The target is a bacterial N-acetyltransferase, with this sequence: MNWNSNGKTIQRETDRGTVTVRTKCPPGFFGNLKLEEGLGSFAHYSSIIKNVGAFETIANKKHGIVTLSLKEPDEIVGYCVGWYPGTDERWSSLGELMYEIAAIEVSRNYRGANLAGLMLGSMLDDDFFEDKIAYMVGFSWHWDLEGAGLTASQYRNKMMALYSRFGFREVYTNEPNVALRVENLMMIRVGSRVAPEDQKRFRYLRFGIKSPK

The starting design is a 68-residue minibinder: RLFSFRFRIRIFDERGRLLRTEWRRFRAFITDGESPRDYERRRRRHVEQRARERGFRIELRVYIFDRD

This is the structural model for those sequences.
Amino acid sequence: MNWNSNGKTIQRETDRGTVTVRTKCPPGFFGNLKLEEGLGSFAHYSSIIKNVGAFETIANKKHGIVTLSLKEPDEIVGYCVGWYPGTDERWSSLGELMYEIAAIEVSRNYRGANLAGLMLGSMLDDDFFEDKIAYMVGFSWHWDLEGAGLTASQYRNKMMALYSRFGFREVYTNEPNVALRVENLMMIRVGSRVAPEDQKRFRYLRFGIKSPK
Amino acid sequence: RLFSFRFRIRIFDERGRLLRTEWRRFRAFITDGESPRDYERRRRRHVEQRARERGFRIELRVYIFDRD
């Protein structure tokens, strides 16, 4: 069975026409696509995704997920991507239990149509996530505050509101980057099949501690 | 390829006293036509410029991790 075979396609009308959201875009999908100029990749240093080649890399990762918002003919106007945490991150110590919603961005030109919510909700509507503790981390030095016209606190609240709609809740952690700034945050969604023992392992891990036997 | 860059930022006041040390993580996909060192140089300039605008002197050390 192909990992990407259960991808979804959903349409949303915007002020700039119909946008198509597609989840689980497969390897080879991205060759003729281009990033729309309102994405943060053109603002240079904060974006994790600078060009379309990154999506191919993500789609080729084990259980990598690329969800795109697309405007005809071939423009990417938003994305939501996920992958397993890297070995340089504490969250990887629980194996494949933890799954990162690693970046979500909507073009400045297409904000106001709730594309972030459509992408995130569509991506999470997948049985895969019921075995996972899905998480996000928000670091203010990555946020497009100028483009959003928001303070860091306002941006944090907006992110919390977005993720909370889909079963995420904020959790405390002493992870150094999350703890560095008051506005930084971690949110998690515990899948329905995650065992109590694994939830306990996570509860200790957020303090950097190995769970007792 | 996905890289993680860890910036150790030592921040000094106008008198030269160390105020604090910050560790910031930056992640980026580095593709054809750019090296991790090119990204590091651009990011250094940005961090240094922001420090100058706020009247701080800083010292940077950067550690690069290939996550792929």

The binder's second strand runs along the target, with F29 in a hydrophobic patch, R25 and R27 beside acidic residues, and F26 against target W141 and H142. Its helix meets target Y45, and its tail reaches target D88 and K61. All structures and binding outcomes here are predictions from modelled interfaces, not measurements. Each step makes substitutions in the template, the best design so far.

## Step 1: E22Y+T31Y

Q: Could you help me understand how E22Y+T31Y affects recognition of the target?

A: Predicted recognition suffers. In the template, binder E22 forms a salt bridge with target R181, and binder T31 hydrogen-bonds to target N51. The variant cannot be placed reliably, and neither tyrosine can be blamed individually.

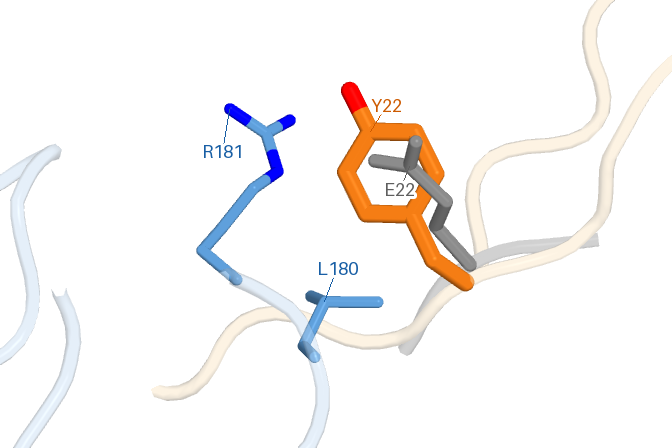
E22Y overlaid on the template's pose near target L180 and R181, with the old side chain gray, the new one orange and target residues blue. In every panel, a dashed line is a polar contact in that particular model; the discussion ignores those that don't recur across predictions.

## Step 2: F29L

Q: Does F29L hurt or help binding?

A: It is predicted to hurt. Binder F29, on strand 2, nestles among target I48, I49, A54, T57, I58 and W83. With leucine, no dependable pose emerges, suggesting that this patch needs a larger hydrophobic group.

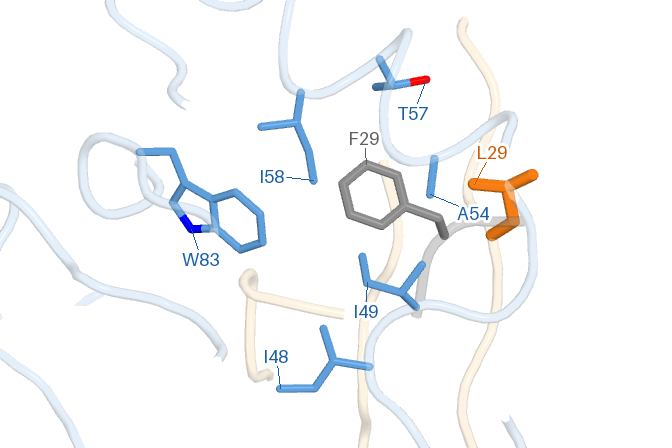
F29L with target I48, I49, A54, T57, I58 and W83.

## Step 3: R24F+Y39M

Q: Is the R24F+Y39M variant a stronger binder than the template?

A: No, it is predicted to be weaker. Binder R24 rests against target W141, and Y39 in the binder's helix hydrogen-bonds to the backbone of target Y45. Methionine lacks tyrosine's hydroxyl, but the new pose is uncertain and either substitution could be responsible.

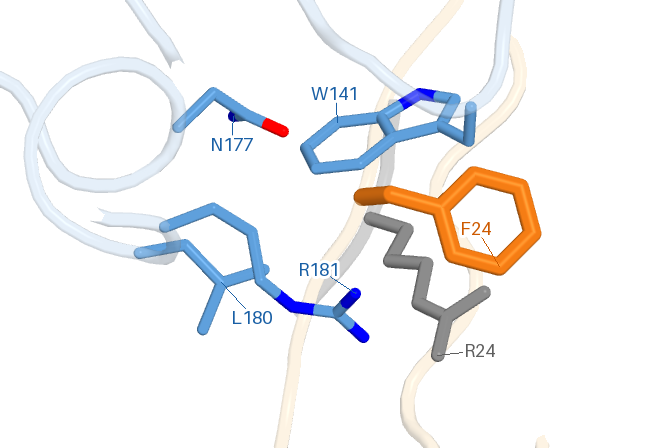
R24F overlaid on the template's pose near target W141, L180 and R181.

## Step 4: E22K

Q: What does E22K do to recognition?

A: Recognition suffers in the model. The substitution reverses the charge that pairs with target R181. Repulsion is a plausible cause, though the variant's placement is too uncertain to show it.

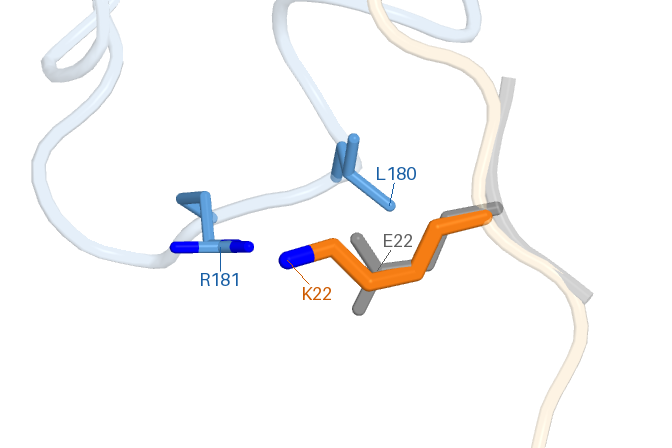
E22K overlaid on the template's pose near target L180 and R181.

## Step 5: I30V

Q: Does I30V help binding or hurt it?

A: Neither, by prediction, so the template stays. This strand 2 position makes no lasting target contact with either residue, which probably explains why losing a methyl group matters little.

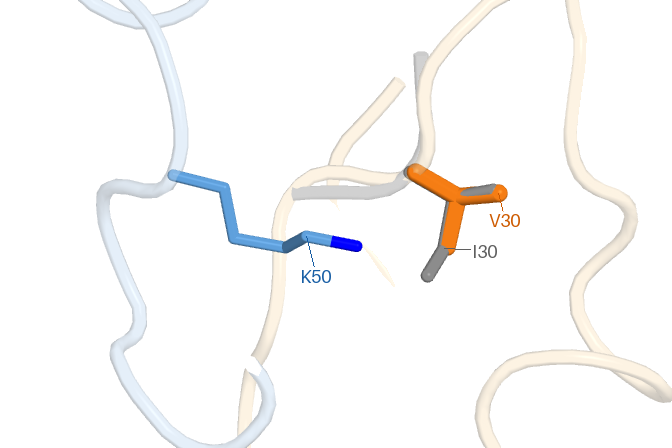
I30V with target K50.

## Step 6: A28L+R43E

Q: Does A28L+R43E bind more strongly than the template?

A: No, weaker binding is predicted. Binder A28 only grazes target I48, while binder R43 lies against target Y45 and hydrogen-bonds to its backbone. Added bulk or reversed charge could be at fault, and without a trustworthy pose the cause stays open.

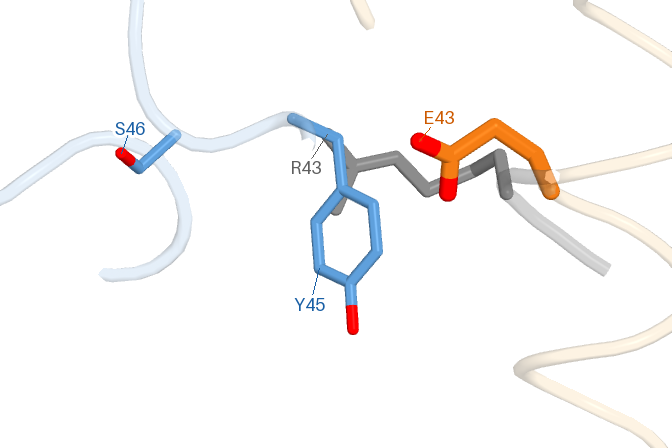
R43E with target Y45 and S46.

## Step 7: R42E+R43K

Q: How does R42E+R43K affect recognition?

A: Predicted recognition improves, and this becomes the template. In the binder's helix, R42 sits near the like charge of target K50, whereas E42 forms a salt bridge with it. Both positions give up their contacts with target Y45, and K43 merely brushes target S46. Turning repulsion into attraction is a likely benefit, though neither substitution is tested alone.

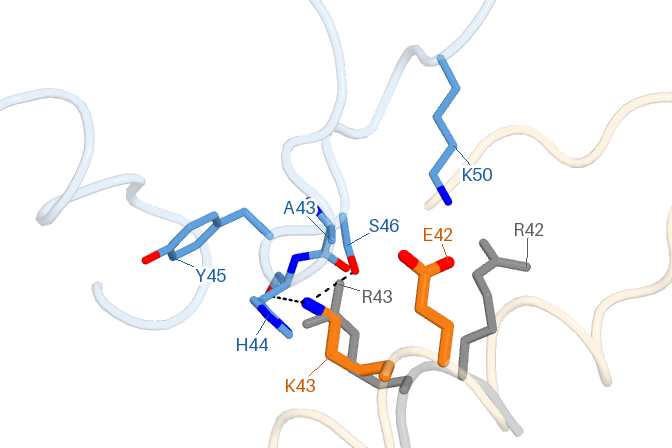
R42E+R43K with target Y45, S46 and K50.

## Step 8: R27Y

Q: Does R27Y hurt or help binding?

A: It is predicted to hurt badly. Binder R27, on strand 2, touches target I48 and forms salt bridges with target E89 and E100. The variant finds no convincing pose, probably because neutral tyrosine cannot balance those acids.

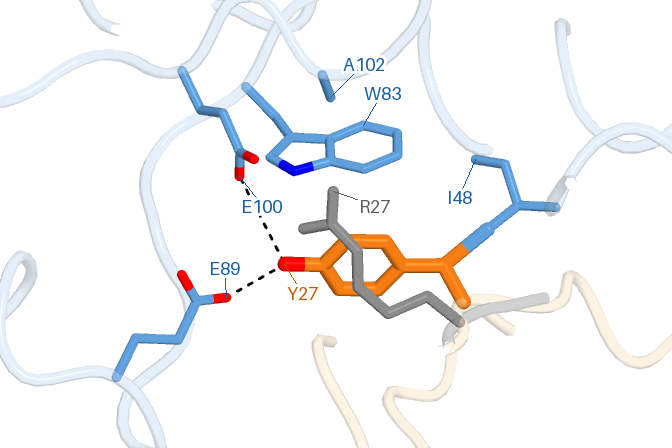
R27Y with target I48, E89 and E100.

## Step 9: F29H

Q: Is the F29H variant a stronger binder than the template?

A: No, it is predicted to be far weaker, with no settled pose. Histidine keeps a ring but is smaller and more polar. Together with F29L, this suggests that the patch around target I58 and W83 wants both size and hydrophobicity.

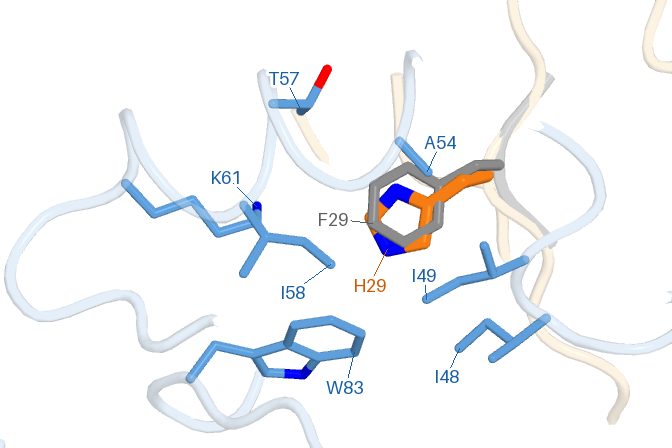
F29H overlaid on the template's pose near target I48, I58 and W83.

## Step 10: R27Y+H46L

Q: Can you explain the effect of R27Y+H46L on recognition?

A: Predicted recognition suffers greatly, and the pose is unreliable. Binder H46, in the helix, has no persistent target contact in the template. R27Y alone already causes a large drop, and H46L does not rescue it.

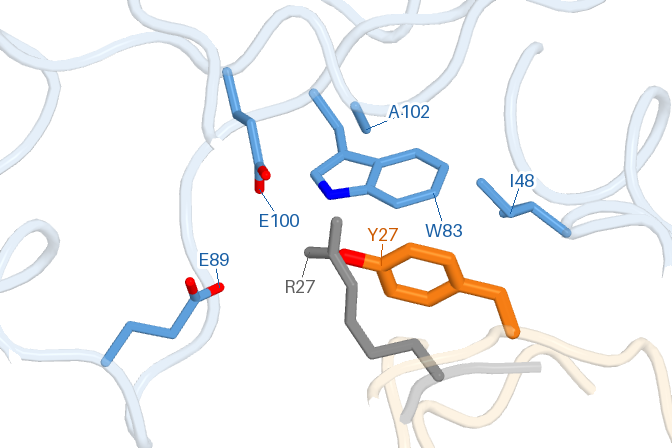
R27Y with target W83, E89 and E100.

## Step 11: R67N

Q: Does R67N help or hurt binding?

A: It is predicted to help greatly, and it is carried forward. In the binder's tail, R67 forms salt bridges with target D88 and E89. N67 instead hydrogen-bonds to D88 and makes a backbone hydrogen bond with target K61.

Meanwhile binder R6, on strand 1, settles against D88 and gains salt bridges with target E89 and E175. Binder E22 loses its bridge to target R181, and binder R27 lets go of target I48 and E89. The shorter, neutral asparagine may leave room for R6 to serve the acidic loop better.

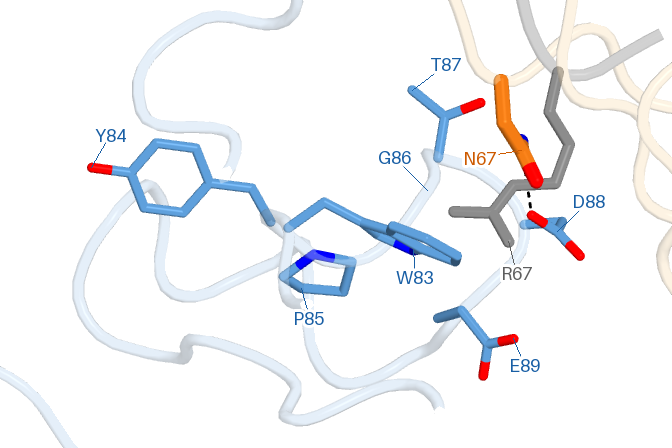
R67N with target G86, D88 and E89.

## Step 12: E22R+D68E

Q: Is E22R+D68E a stronger binder than the template?

A: No, it is predicted to be much weaker. Binder R22 keeps the contact with target L180, while the terminal E68 trades aspartate's salt bridge with target K61 for a backbone hydrogen bond. That lost bridge may matter, as may a positive charge near target R181, echoing E22K.

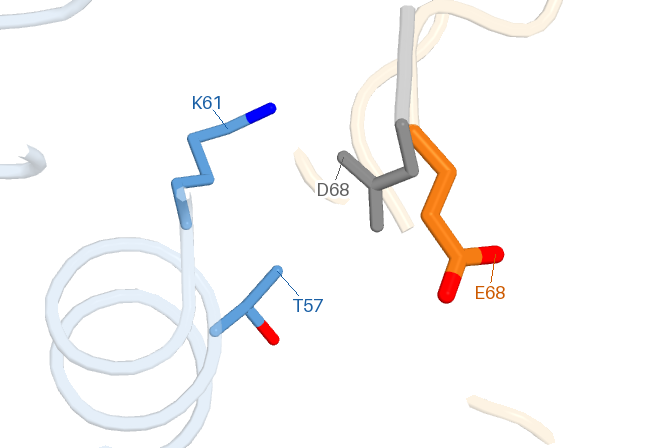
D68E with target T57 and K61.

## Step 13: R25W

Q: What effect does R25W have on recognition?

A: Predicted recognition suffers sharply. Tryptophan keeps binder R25's contact with target F139 and its backbone hydrogen bonds to target W141, H142 and N177, but touches target E89 without a salt bridge. Binder R6 also loses its bridges to target E89 and E175. Binder E22 regains target R181, and binder R27 and F29 renew contacts with target I48, apparently too little to offset the lost charge pairing.

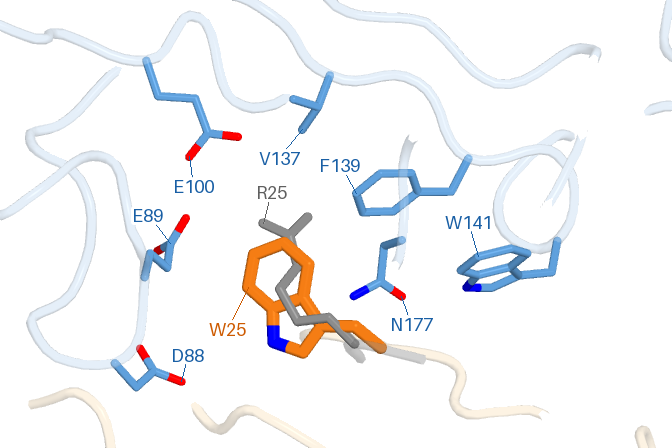
R25W with target E89, F139, W141 and N177.

## Step 14: R24K

Q: Does R24K hurt or help binding?

A: It is predicted to help, and it joins the template. Like arginine, lysine at this strand 2 position lies against target W141 and L180, near the positive R181. The unchanged contacts do not explain the gain.

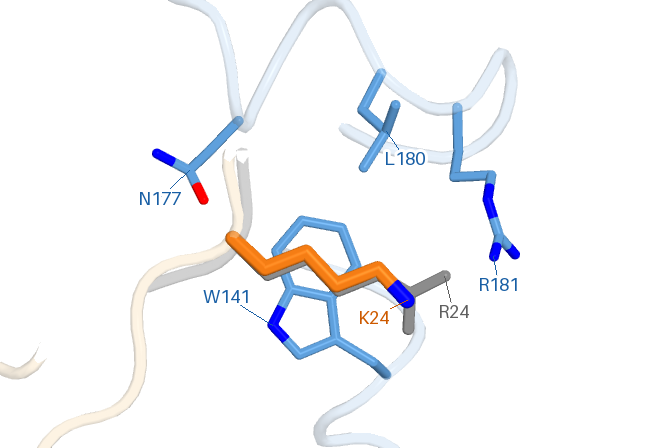
R24K with target W141, L180 and R181.

## Step 15: H46Y+F65Y

Q: Is the H46Y+F65Y variant a stronger binder than the template?

A: No, it is predicted to be about equivalent, so the template stays. Binder Y46 reaches target H44, and Y65 on strand 3 leans on target D88 just as phenylalanine does. Binder R27 also regains target I48, but the added contacts bring no clear benefit.

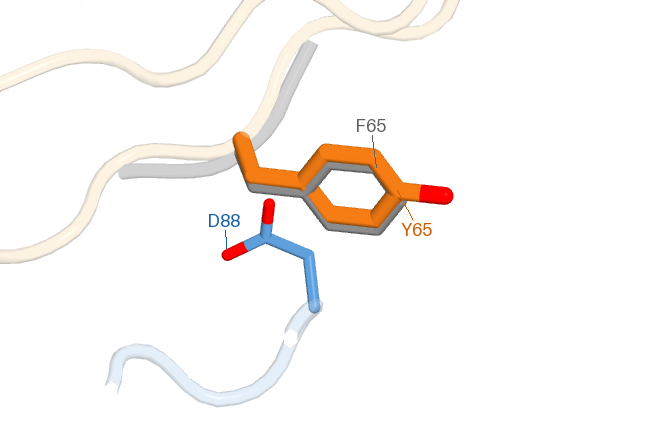
F65Y with target D88.

## What the target wants

The best design carries R42E+R43K+R67N+R24K. It has a confidently modelled interface and is predicted to bind far better than the start.

Its sequence is: RLFSFRFRIRIFDERGRLLRTEWKRFRAFITDGESPRDYEREKRRHVEQRARERGFRIELRVYIFDND

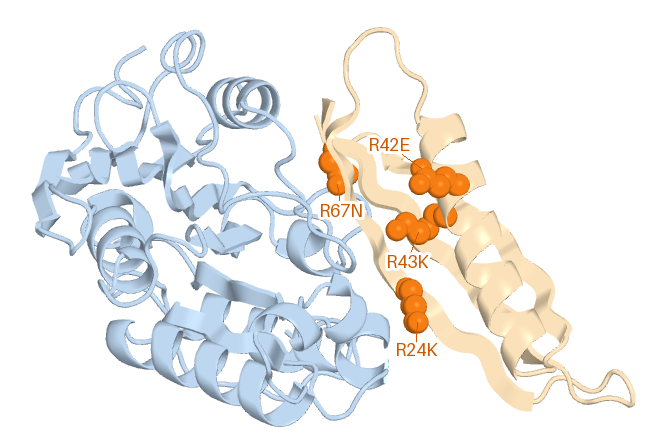
The final complex, with the target pale blue, the binder pale orange and side chains that differ from the start as orange spheres.

The predictions favor an interface carried by strand 2. Binder position 29 suits a large hydrophobic ring for the patch around target I48, I58 and W83. Arginines at binder 25 and 27 pair with target E89 and E100, and binder R6 serves target D88, E89 and E175. Beside that acidic loop, the small, neutral N67 does better than another arginine.

Lysine is preferred to arginine at binder 24. The predictions also favor the E42 and K43 pair, with the acid facing target K50, and, less certainly, D68 beside target K61. They argue against leucine or histidine at binder 29, aromatic replacements for R25 or R27, and a positive charge at binder 22.